Interviewer: What is the target, and what are we starting from?

Designer: A lipocalin-like domain-containing protein from Candidatus Magasanikbacteria; the sequence may be one domain of it. The binder is a 64-residue minibinder with three helices.

Interviewer: For reference, here are both chains.
Target: MKSKQEKICLKGIWKFTIRDAKTGLVKCVQTYKNLIPTVGRTLIANNLTDASPDNAPRINYVALGTGTNVPANSDTQLQTESYRNQTASETNANNIAYVTGFFGAAECNGTYREAGLFSNGTGAANSGVLVSRVAINVTKSNTETLTIDWTLTIS
Starting binder: GKSIMGQYRDLKTQSPENRDRFQAEFKAAYAEFEAALPEPSDAEGTAHFLEFARRFIERVRREQ

Here is the predicted structure of the unmutated complex.
């Protein structure tokens, strides 16, 4: 009896680094394992087979929100998006994708309970295809900067 | 012709109120899809999801 097929392992990790805005010294680092919802997993697979992709594969927005519902495979967006920025960089090396987001001292100040990465998004809240969502508890003030580093290991 | 993911994105990129409605309808349909599978983890398989997504997109377009 065949009960199992080979699966691609997608391991995503979110790292949040809070730095003092004046000195640049690290104040806090938090690391979370993510959920890649089914729409995000499907987008990744689709980009391997689409000769002329009509859905831009690059993650381009990182968003923070205050929603507290548990991330689920059926998610298409954050529960309550509060702030988003275009990602600062999107690169890869070997089997690992790297995405970096940045929020300056004046941006994204408050306590956030969720974060998300979107492909082919715009400045509109929850736009794009949700690639990754994570439940968090991160507080950022206007005397601090926030760097978000997301890594995806494909194995 | 657009891929299923391209069609999904197009439907979702409408007005913000359409995104919240889109999520509510998607989650409801997804729950039915997941319940109909022999194993809950089968919903994570791309082939099953693509067929579900195609039917969901067709339904949403007919109802618009």
């Amino acid at each position: 009896m065949k009960s199992k097929q080979e699966k691609i392992c997608l391991k995503g990790i979110w790292k949040f680094t809070i730095r003092d805005a004046k000195t640049g010294l690290v104040k806090c680092v938090q690391t979370y394992k993510n959920l890649i919802p089914t729409v995000g997993r499907t987008l990744i697979a689709n980009n391997l087979t689409d000769a002329s992709p009509d859905n831009a594969p690059r993650i381009n927005y990182v968003a923070l929100g205050t929603g507290t519902n548990v991330p689920a495979n059926s998610d298409t967006q954050l529960q309550t998006e509060s702030y988003r920025n275009q990602t600062a960089s999107e690169t890869n090396a070997n089997n690992i994708a790297y995405v970096t987001g940045f929020f300056g001292a004046a941006e994204c100040n408050g306590t956030y309970r969720e974060a998300g990465l979107f492909s082919n998004g715009t400045g509109a809240a929850n736009s794009g295809v949700l690639v990754s969502r994570v439940a968090i508890n991160v507080t950022k003030s206007n005397t601090e900067t926030l760097t978000i580093d997301w890594t995806l290991t494909i194995s | 012709g657009k891929s299923i993911m391209g069609q999904y994105r197009d439907l979702k990129t409408q007005s913000p109120e359409n995104r919240d409605r889109f999520q509510a309808e998607f989650k409801a349909a997804y729950a039915e899809f997941e319940a109909a599978l022999p194993e809950p983890s089968d919903a994570e398989g791309t082939a099953h999801f693509l067929e579900f997504a195609r039917r969901f997109i067709e339904r949403v377009r007919r109802e618009q």

Interviewer: Where on the target does the binder sit?

Designer: On a helix spanning roughly Thr38 to Asn47, the loops around Asp50 to Pro57, Ala72 to Gln77 and Asn120 to Gly128, and strand residue Val129. The surface is mostly polar, with greasy spots and a few charges: Arg41, Asp50, Asp54 and Asp75. Everything here, structures and effects alike, is a structural model's output: likely, but not verified by measurement. Each variant is compared with the reference, the best design so far, and replaces it only if predicted better.

Interviewer: The first variant pairs Y30R on binder helix 2 with E44D on helix 3. Tyr30 hydrogen-bonds to target Thr38 and packs against Thr38, Asn73 and Ser74; Glu44 only grazes target Arg41. Is the pair an upgrade?

Designer: No, a predicted downgrade. The model settles on no reliable placement for either new side chain, so Tyr30's contacts can't be counted on. With two mutations together, neither can be blamed yet.

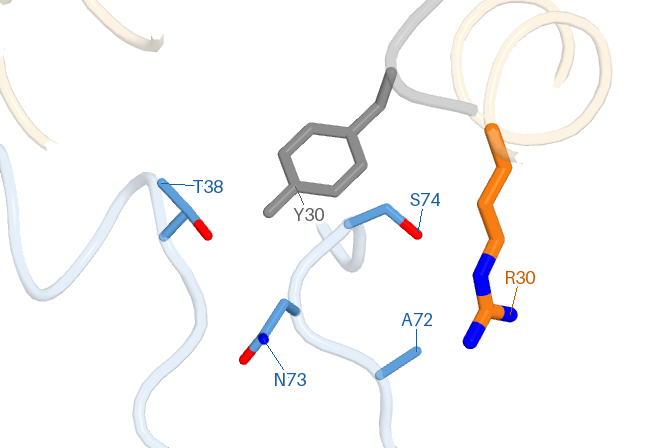
Y30R, laid onto the earlier design's pose, near target Thr38, Ala72, Asn73 and Ser74, with the old side chain gray, the new one orange and the target blue. Here and below, any dashes link polar atoms that lie close in one sampled model; only those that persist from model to model count as bonds in the text.

Interviewer: Now Y30R alone, replacing the same Tyr30 contacts with Thr38, Asn73 and Ser74. Is it tolerated without loss of affinity?

Designer: No, affinity is predicted to drop. Arg30 again has no dependable position. So this mutation is enough to hurt by itself, probably because the aromatic ring that covers this patch is gone.

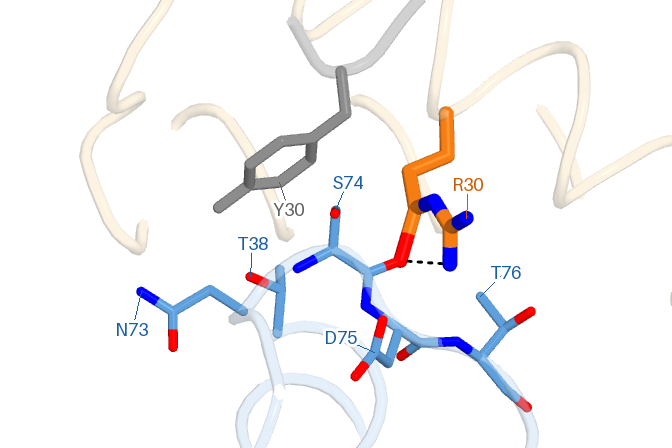
Y30R near target Thr38, Asn73, Ser74, Asp75 and Thr76.

Interviewer: Next, M5I on helix 1 with K27P on helix 2. Met5 packs against target Thr42, Leu43 and Asn46. Lys27 forms a salt bridge with target Asp75, hydrogen-bonds to Ser74 and packs on both. What is the expected affinity change?

Designer: A decrease. Neither replacement is placed with confidence. Proline has no charge to offer Asp75, which probably contributes, but the variant can't separate that from the change at Met5.

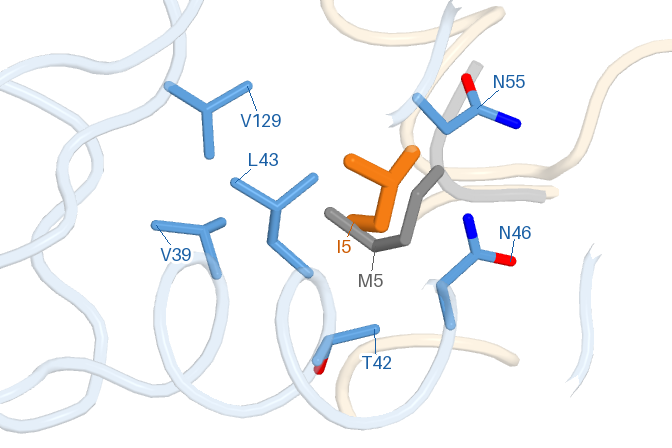
M5I near target Val39, Thr42, Leu43, Asn46, Asn55 and Val129.

Interviewer: T13N, on helix 1, is a single mutation. Thr13 has no steady contact with the target. Is this variant an improvement over the reference?

Designer: Yes, a predicted improvement, and it becomes the new reference. Asn13's side chain hydrogen-bonds to the backbone of target Gly128. Ser3 loses its hydrogen bonds to Asp54, and Arg9 its packing on Asn55, so the gain isn't free. The likely reason is that a polar amide suits this exposed loop backbone.

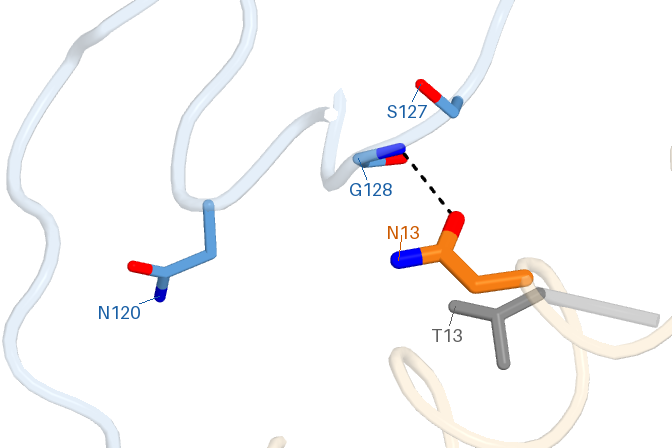
T13N near target Asn120, Ser127 and Gly128.

Interviewer: Y8K on helix 1 comes with Y30I on helix 2. Tyr8 packs on target Val39 and Val129; Tyr30 still bonds to Thr38 and packs on Thr38, Asn73 and Ser74. An upgrade?

Designer: No, a large predicted downgrade. Neither Lys8 nor Ile30 finds a trustworthy position. A charged lysine is probably a poor partner for two valines, and isoleucine, like arginine before it, lacks tyrosine's ring. How the loss divides between them is unknown.

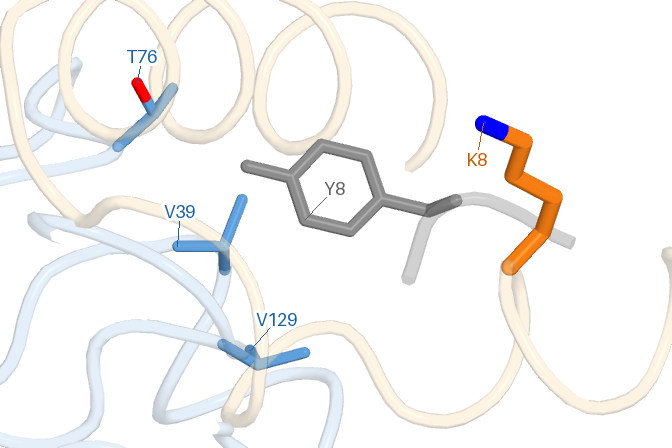
Y8K, laid onto the earlier design's pose, near target Val39, Thr76 and Val129.

Interviewer: Four mutations now: S3K in the leading loop, and D20L, F26Y and K27I on helix 2. Ser3 hydrogen-bonds to target Asn55 and Asp20 to Gln77. Phe26 packs on Val39 and Thr76, while Lys27 keeps its salt bridge with Asp75 and its contacts with Ser74. Is the set tolerated without loss of affinity?

Designer: No, the predicted loss is large. None of the four new side chains is confidently placed. Leucine and isoleucine can't replace the polar and charged contacts of Asp20 and Lys27, a plausible part of the problem, but no single mutation can be singled out.

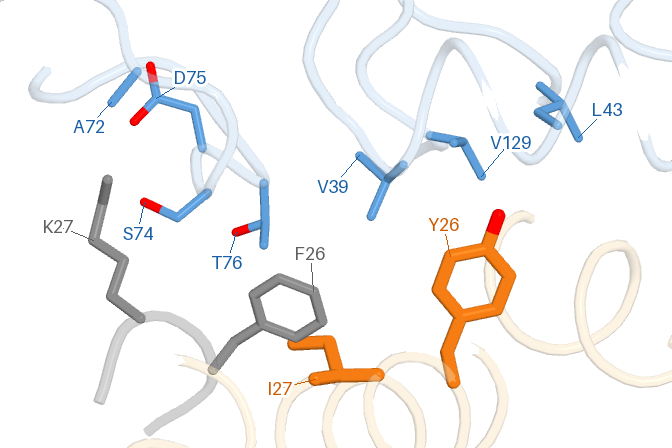
F26Y and K27I, laid onto the earlier design's pose, near target Val39, Leu43, Ala72, Ser74, Asp75, Thr76 and Val129.

Interviewer: G6R and K12R, both on helix 1. Gly6 barely reaches target Asn55. Lys12's side chain hydrogen-bonds to the backbone of target Thr76, Asn126 and Gly128. What is the expected affinity change?

Designer: A large increase, and this variant becomes the reference. Arg6 forms a salt bridge with Asp50 and packs on Asp50 and Asn55; Arg12 keeps all three of Lys12's bonds. Binder Gln23 also gains contacts with Ser74, Asp75 and Thr76, while Met5 and Phe26 let go of Val39 and Arg9 loses a bond to Asp54. The new opposite-charge pair is a likely contributor, though the two mutations were never separated.

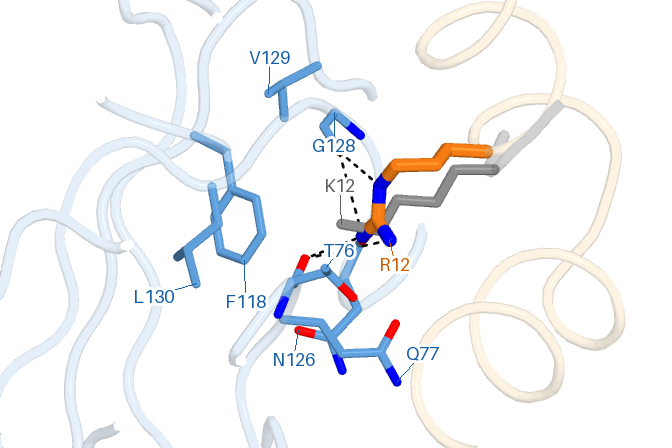
K12R near target Thr76, Gln77, Phe118, Asn126, Gly128, Val129 and Leu130.

Interviewer: F26T on helix 2, alone. Phe26 now packs on target Ser74 and Thr76. Is it an improvement over the reference?

Designer: No, it's predicted to be a big step backward. Thr26 still touches Ser74 and Thr76, and the only listed loss is Arg9's hydrogen bond to Asn55. The contacts don't fully explain so large a drop; threonine's smaller, non-aromatic side chain probably covers less surface.

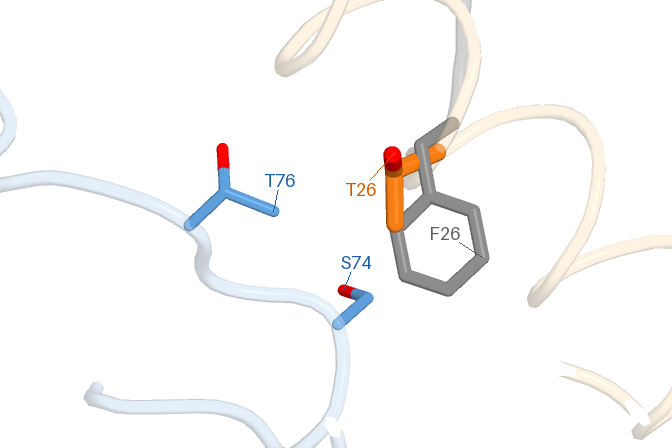
F26T near target Ser74 and Thr76.

Interviewer: Another set of four: S3D, R6Q, Q23H and F26M. Ser3 hydrogen-bonds to target Asp50, and Arg6 has its salt bridge there plus packing on Asn55. Gln23 bonds to Thr76 and the backbone of Ser74, Thr76 and Gln77, and packs on Asp75, Thr76 and Gln77. Phe26 packs on Ser74 and Thr76. An upgrade?

Designer: No, a severe predicted downgrade. All four replacements lack a confident pose. Aspartate at position 3 puts a negative charge near Asp50, and glutamine at 6 removes a positive one, so charge is a reasonable suspect. The blame still can't be divided.

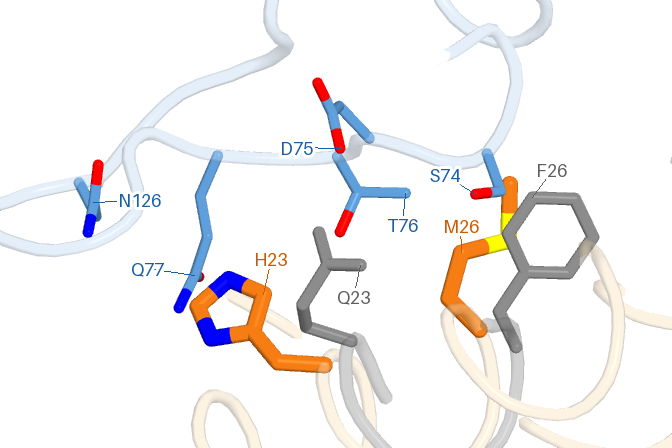
Q23H and F26M, laid onto the earlier design's pose, near target Ser74, Asp75, Thr76, Gln77 and Asn126.

Interviewer: Back to position 30 with Y30M. In this reference Tyr30 packs on target Asn73 and Ser74. Is methionine tolerated without loss of affinity?

Designer: No, much affinity is predicted to be lost. Met30 touches only Ser74. Elsewhere, Arg6 and Arg9 lose contacts with Asn55 and Phe26 loses Thr76, though Arg9 gains a bond to Asp54's backbone. Methionine is greasy but not aromatic, so the ring itself seems to matter here.

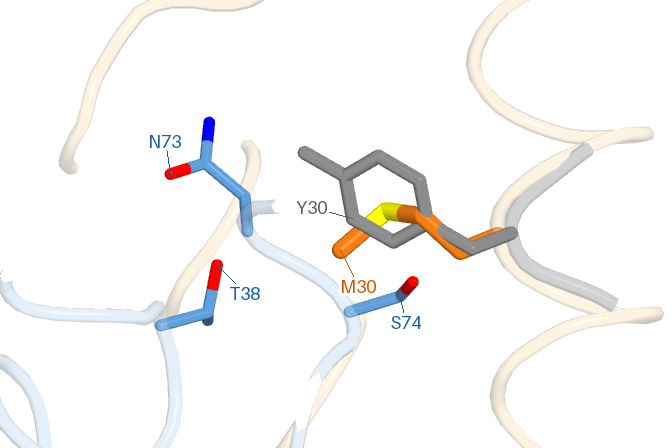
Y30M near target Thr38, Asn73 and Ser74.

Interviewer: S3H and M5Q, in the loop and on helix 1. Ser3 hydrogen-bonds to target Asp50; Met5 packs on Thr42, Leu43, Asn46 and Val129. What is the expected change?

Designer: A large decrease. Neither new side chain is reliably positioned. Glutamine is more polar than methionine, so it probably suits Leu43 and Val129 less well, but S3H may share the blame.

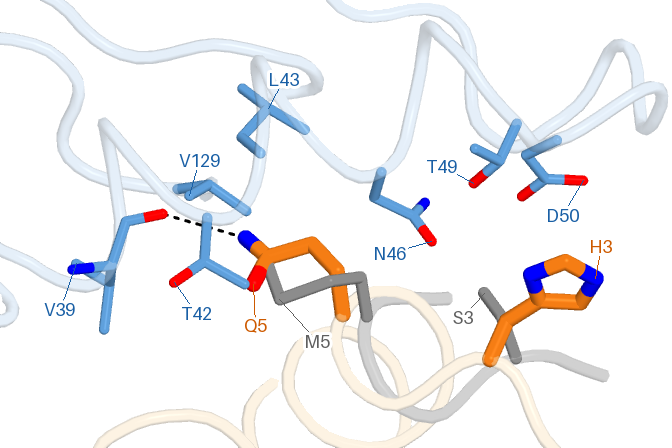
M5Q and S3H near target Val39, Thr42, Leu43, Asn46, Thr49, Asp50 and Val129.

Interviewer: F22Y on helix 2 with D42M on helix 3. Phe22 packs on target Thr76; Asp42 packs on and forms a salt bridge with target Arg41. Better than the reference?

Designer: No, it's far behind in the predictions. Both replacements are left without a clear placement. Methionine has no charge with which to answer Arg41, a likely cost, though F22Y's share is unknown.

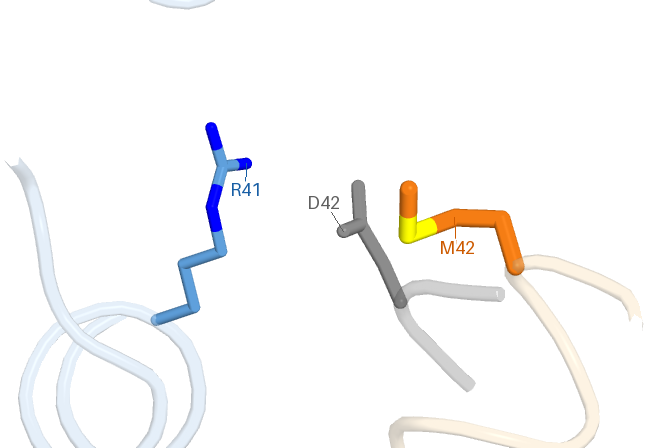
D42M, laid onto the earlier design's pose, near target Arg41.

Interviewer: R12Y, alone on helix 1. Arg12 holds the backbone of target Thr76, Asn126 and Gly128 through hydrogen bonds. Is tyrosine an upgrade?

Designer: No, a predicted downgrade, though not among the largest. Tyr12 bonds to Thr76, including its backbone, and to Gln77, and packs on Thr76. Arg6 also gains packing on Ser52. But the bonds to Asn126 and Gly128 are gone, and losing that second loop probably outweighs the gains.

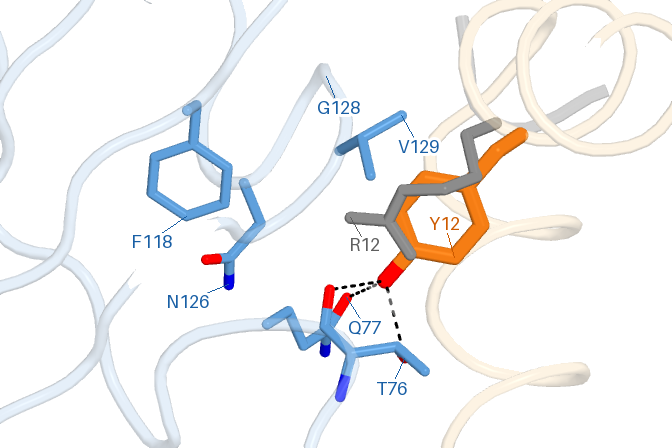
R12Y near target Thr76, Gln77, Phe118, Asn126, Gly128 and Val129.

Interviewer: R9E, also a single mutation on helix 1. Arg9 hydrogen-bonds to target Asn55 and packs on Asn120 and Val129. Is reversing its charge tolerated without loss of affinity?

Designer: No, a large loss is predicted. Glu9 keeps only Val129, and Gln23 loses several contacts around Ser74 to Thr76. A negative side chain near the loop carrying Asp50 and Asp54 is probably unfavorable.

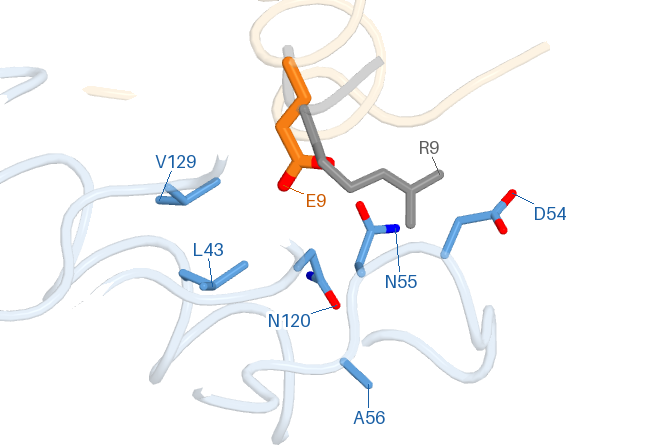
R9E near target Leu43, Asp54, Asn55, Ala56, Asn120 and Val129.

Interviewer: M5I returns, now with R19K on helix 2. Met5 packs on target Thr42, Leu43, Asn46 and Val129. Arg19 bonds to the backbone of Ala125 and packs on Asn126 and Ser127. What is the expected affinity change?

Designer: A large decrease. Ile5 keeps Leu43 and Asn46 only, and Lys19 keeps just Asn126; Ser3's new bond to Asn46 doesn't rescue the variant. Both side chains reach fewer target residues, which fits the loss without showing which matters more.

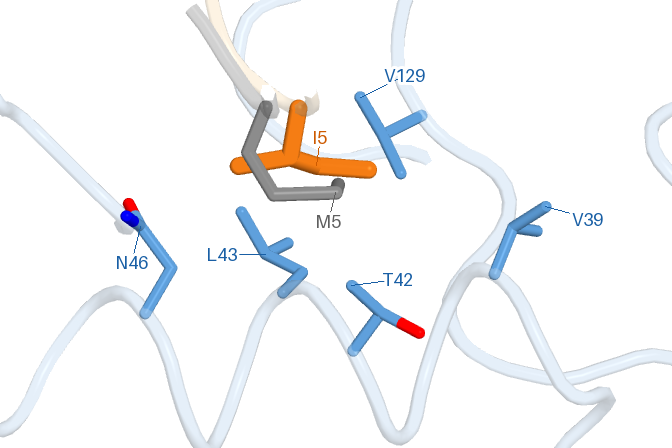
M5I near target Val39, Thr42, Leu43, Asn46 and Val129.

Interviewer: R19H and D20V on helix 2, with T46Y and F49L on helix 3. Arg19 has those same contacts, and Asp20 hydrogen-bonds to target Gln77. Thr46 packs on Arg41 and Thr42, Phe49 on Val39 and Thr42. An improvement over the reference?

Designer: No, it's a long step backward by prediction. None of the four new side chains has a firm pose. Valine can't keep Asp20's hydrogen bond, one plausible cost among several that can't be untangled.

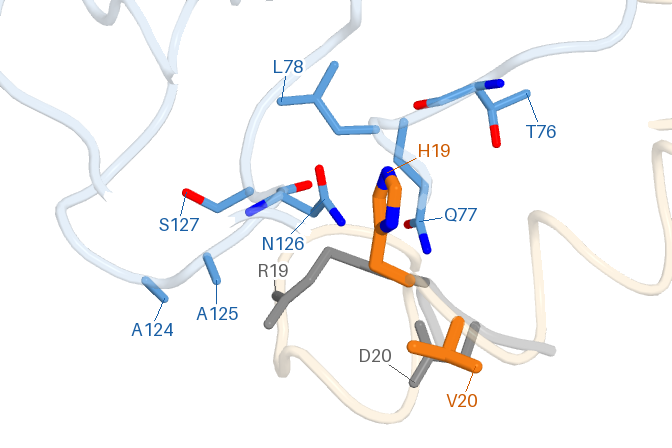
R19H and D20V, laid onto the earlier design's pose, near target Thr76, Gln77, Leu78, Ala124, Ala125, Asn126 and Ser127.

Interviewer: I4P on helix 1, N18L on helix 2, E39D in a loop and A47R on helix 3. None of the four original residues has a steady target contact. Is the set an upgrade?

Designer: Yes, a predicted upgrade, and it becomes the reference. The new residues don't steadily touch the target either. Elsewhere, Arg9 gains a salt bridge with Asp50, Arg12 packs on Gly128 and Arg19 bonds to Asn126's backbone, while Arg9 gives up Asn55 and Asn120 and Gln23 a bond to Ser74. The contacts don't show how the mutations cause this, or which one matters.

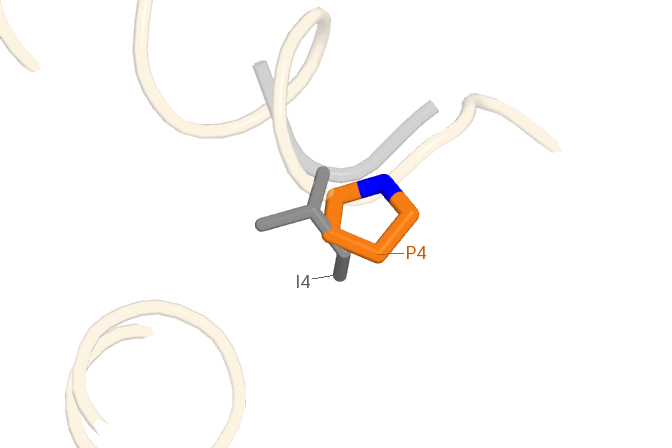
I4P on the binder, with no target residue close enough to be drawn.

Interviewer: So which design finishes as the overall best?

Designer: That last one, predicted to be far better than the start. It carries T13N, G6R, K12R, I4P, N18L, E39D and A47R.
Final binder: GKSPMRQYRDLRNQSPELRDRFQAEFKAAYAEFEAALPDPSDAEGTRHFLEFARRFIERVRREQ

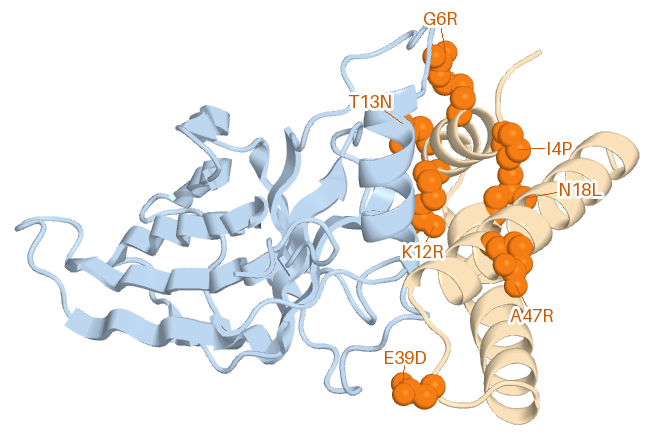
The whole final complex, with the target pale blue, the binder pale orange and the side chains that differ from the start shown as orange spheres.

Interviewer: What does this target want from a binder?

Designer: The predictions favor aromatic rings on helix 2 over the Asn73 to Thr76 loop. Tyr30 and Phe26 each lose out when replaced singly, and no substitute tried at either does better. On helix 1, they favor arginine at 9, near Asp50, and at 12, reaching the backbone of both neighboring loops; Asn13 adds a bond there. Arg6 looks useful against Asp50 or Asp54, but it arrived alongside K12R.

Interviewer: And the positions tested only in company?

Designer: There the advice is more tentative: keep Met5 against Thr42, Leu43 and Val129, Tyr8 on Val129, and Phe49 on Val39 and Thr42. Keep Lys27 facing Asp75, Asp42 facing Arg41, and the polar or charged Asp20, Gln23 and Arg19 along the loops. What to avoid is negative charge at position 9, trading the rings at 26 and 30 for non-aromatic side chains, and, less certainly, greasy replacements where a salt bridge or hydrogen bond already sits. Changes away from the interface can help too, but these predictions don't explain how.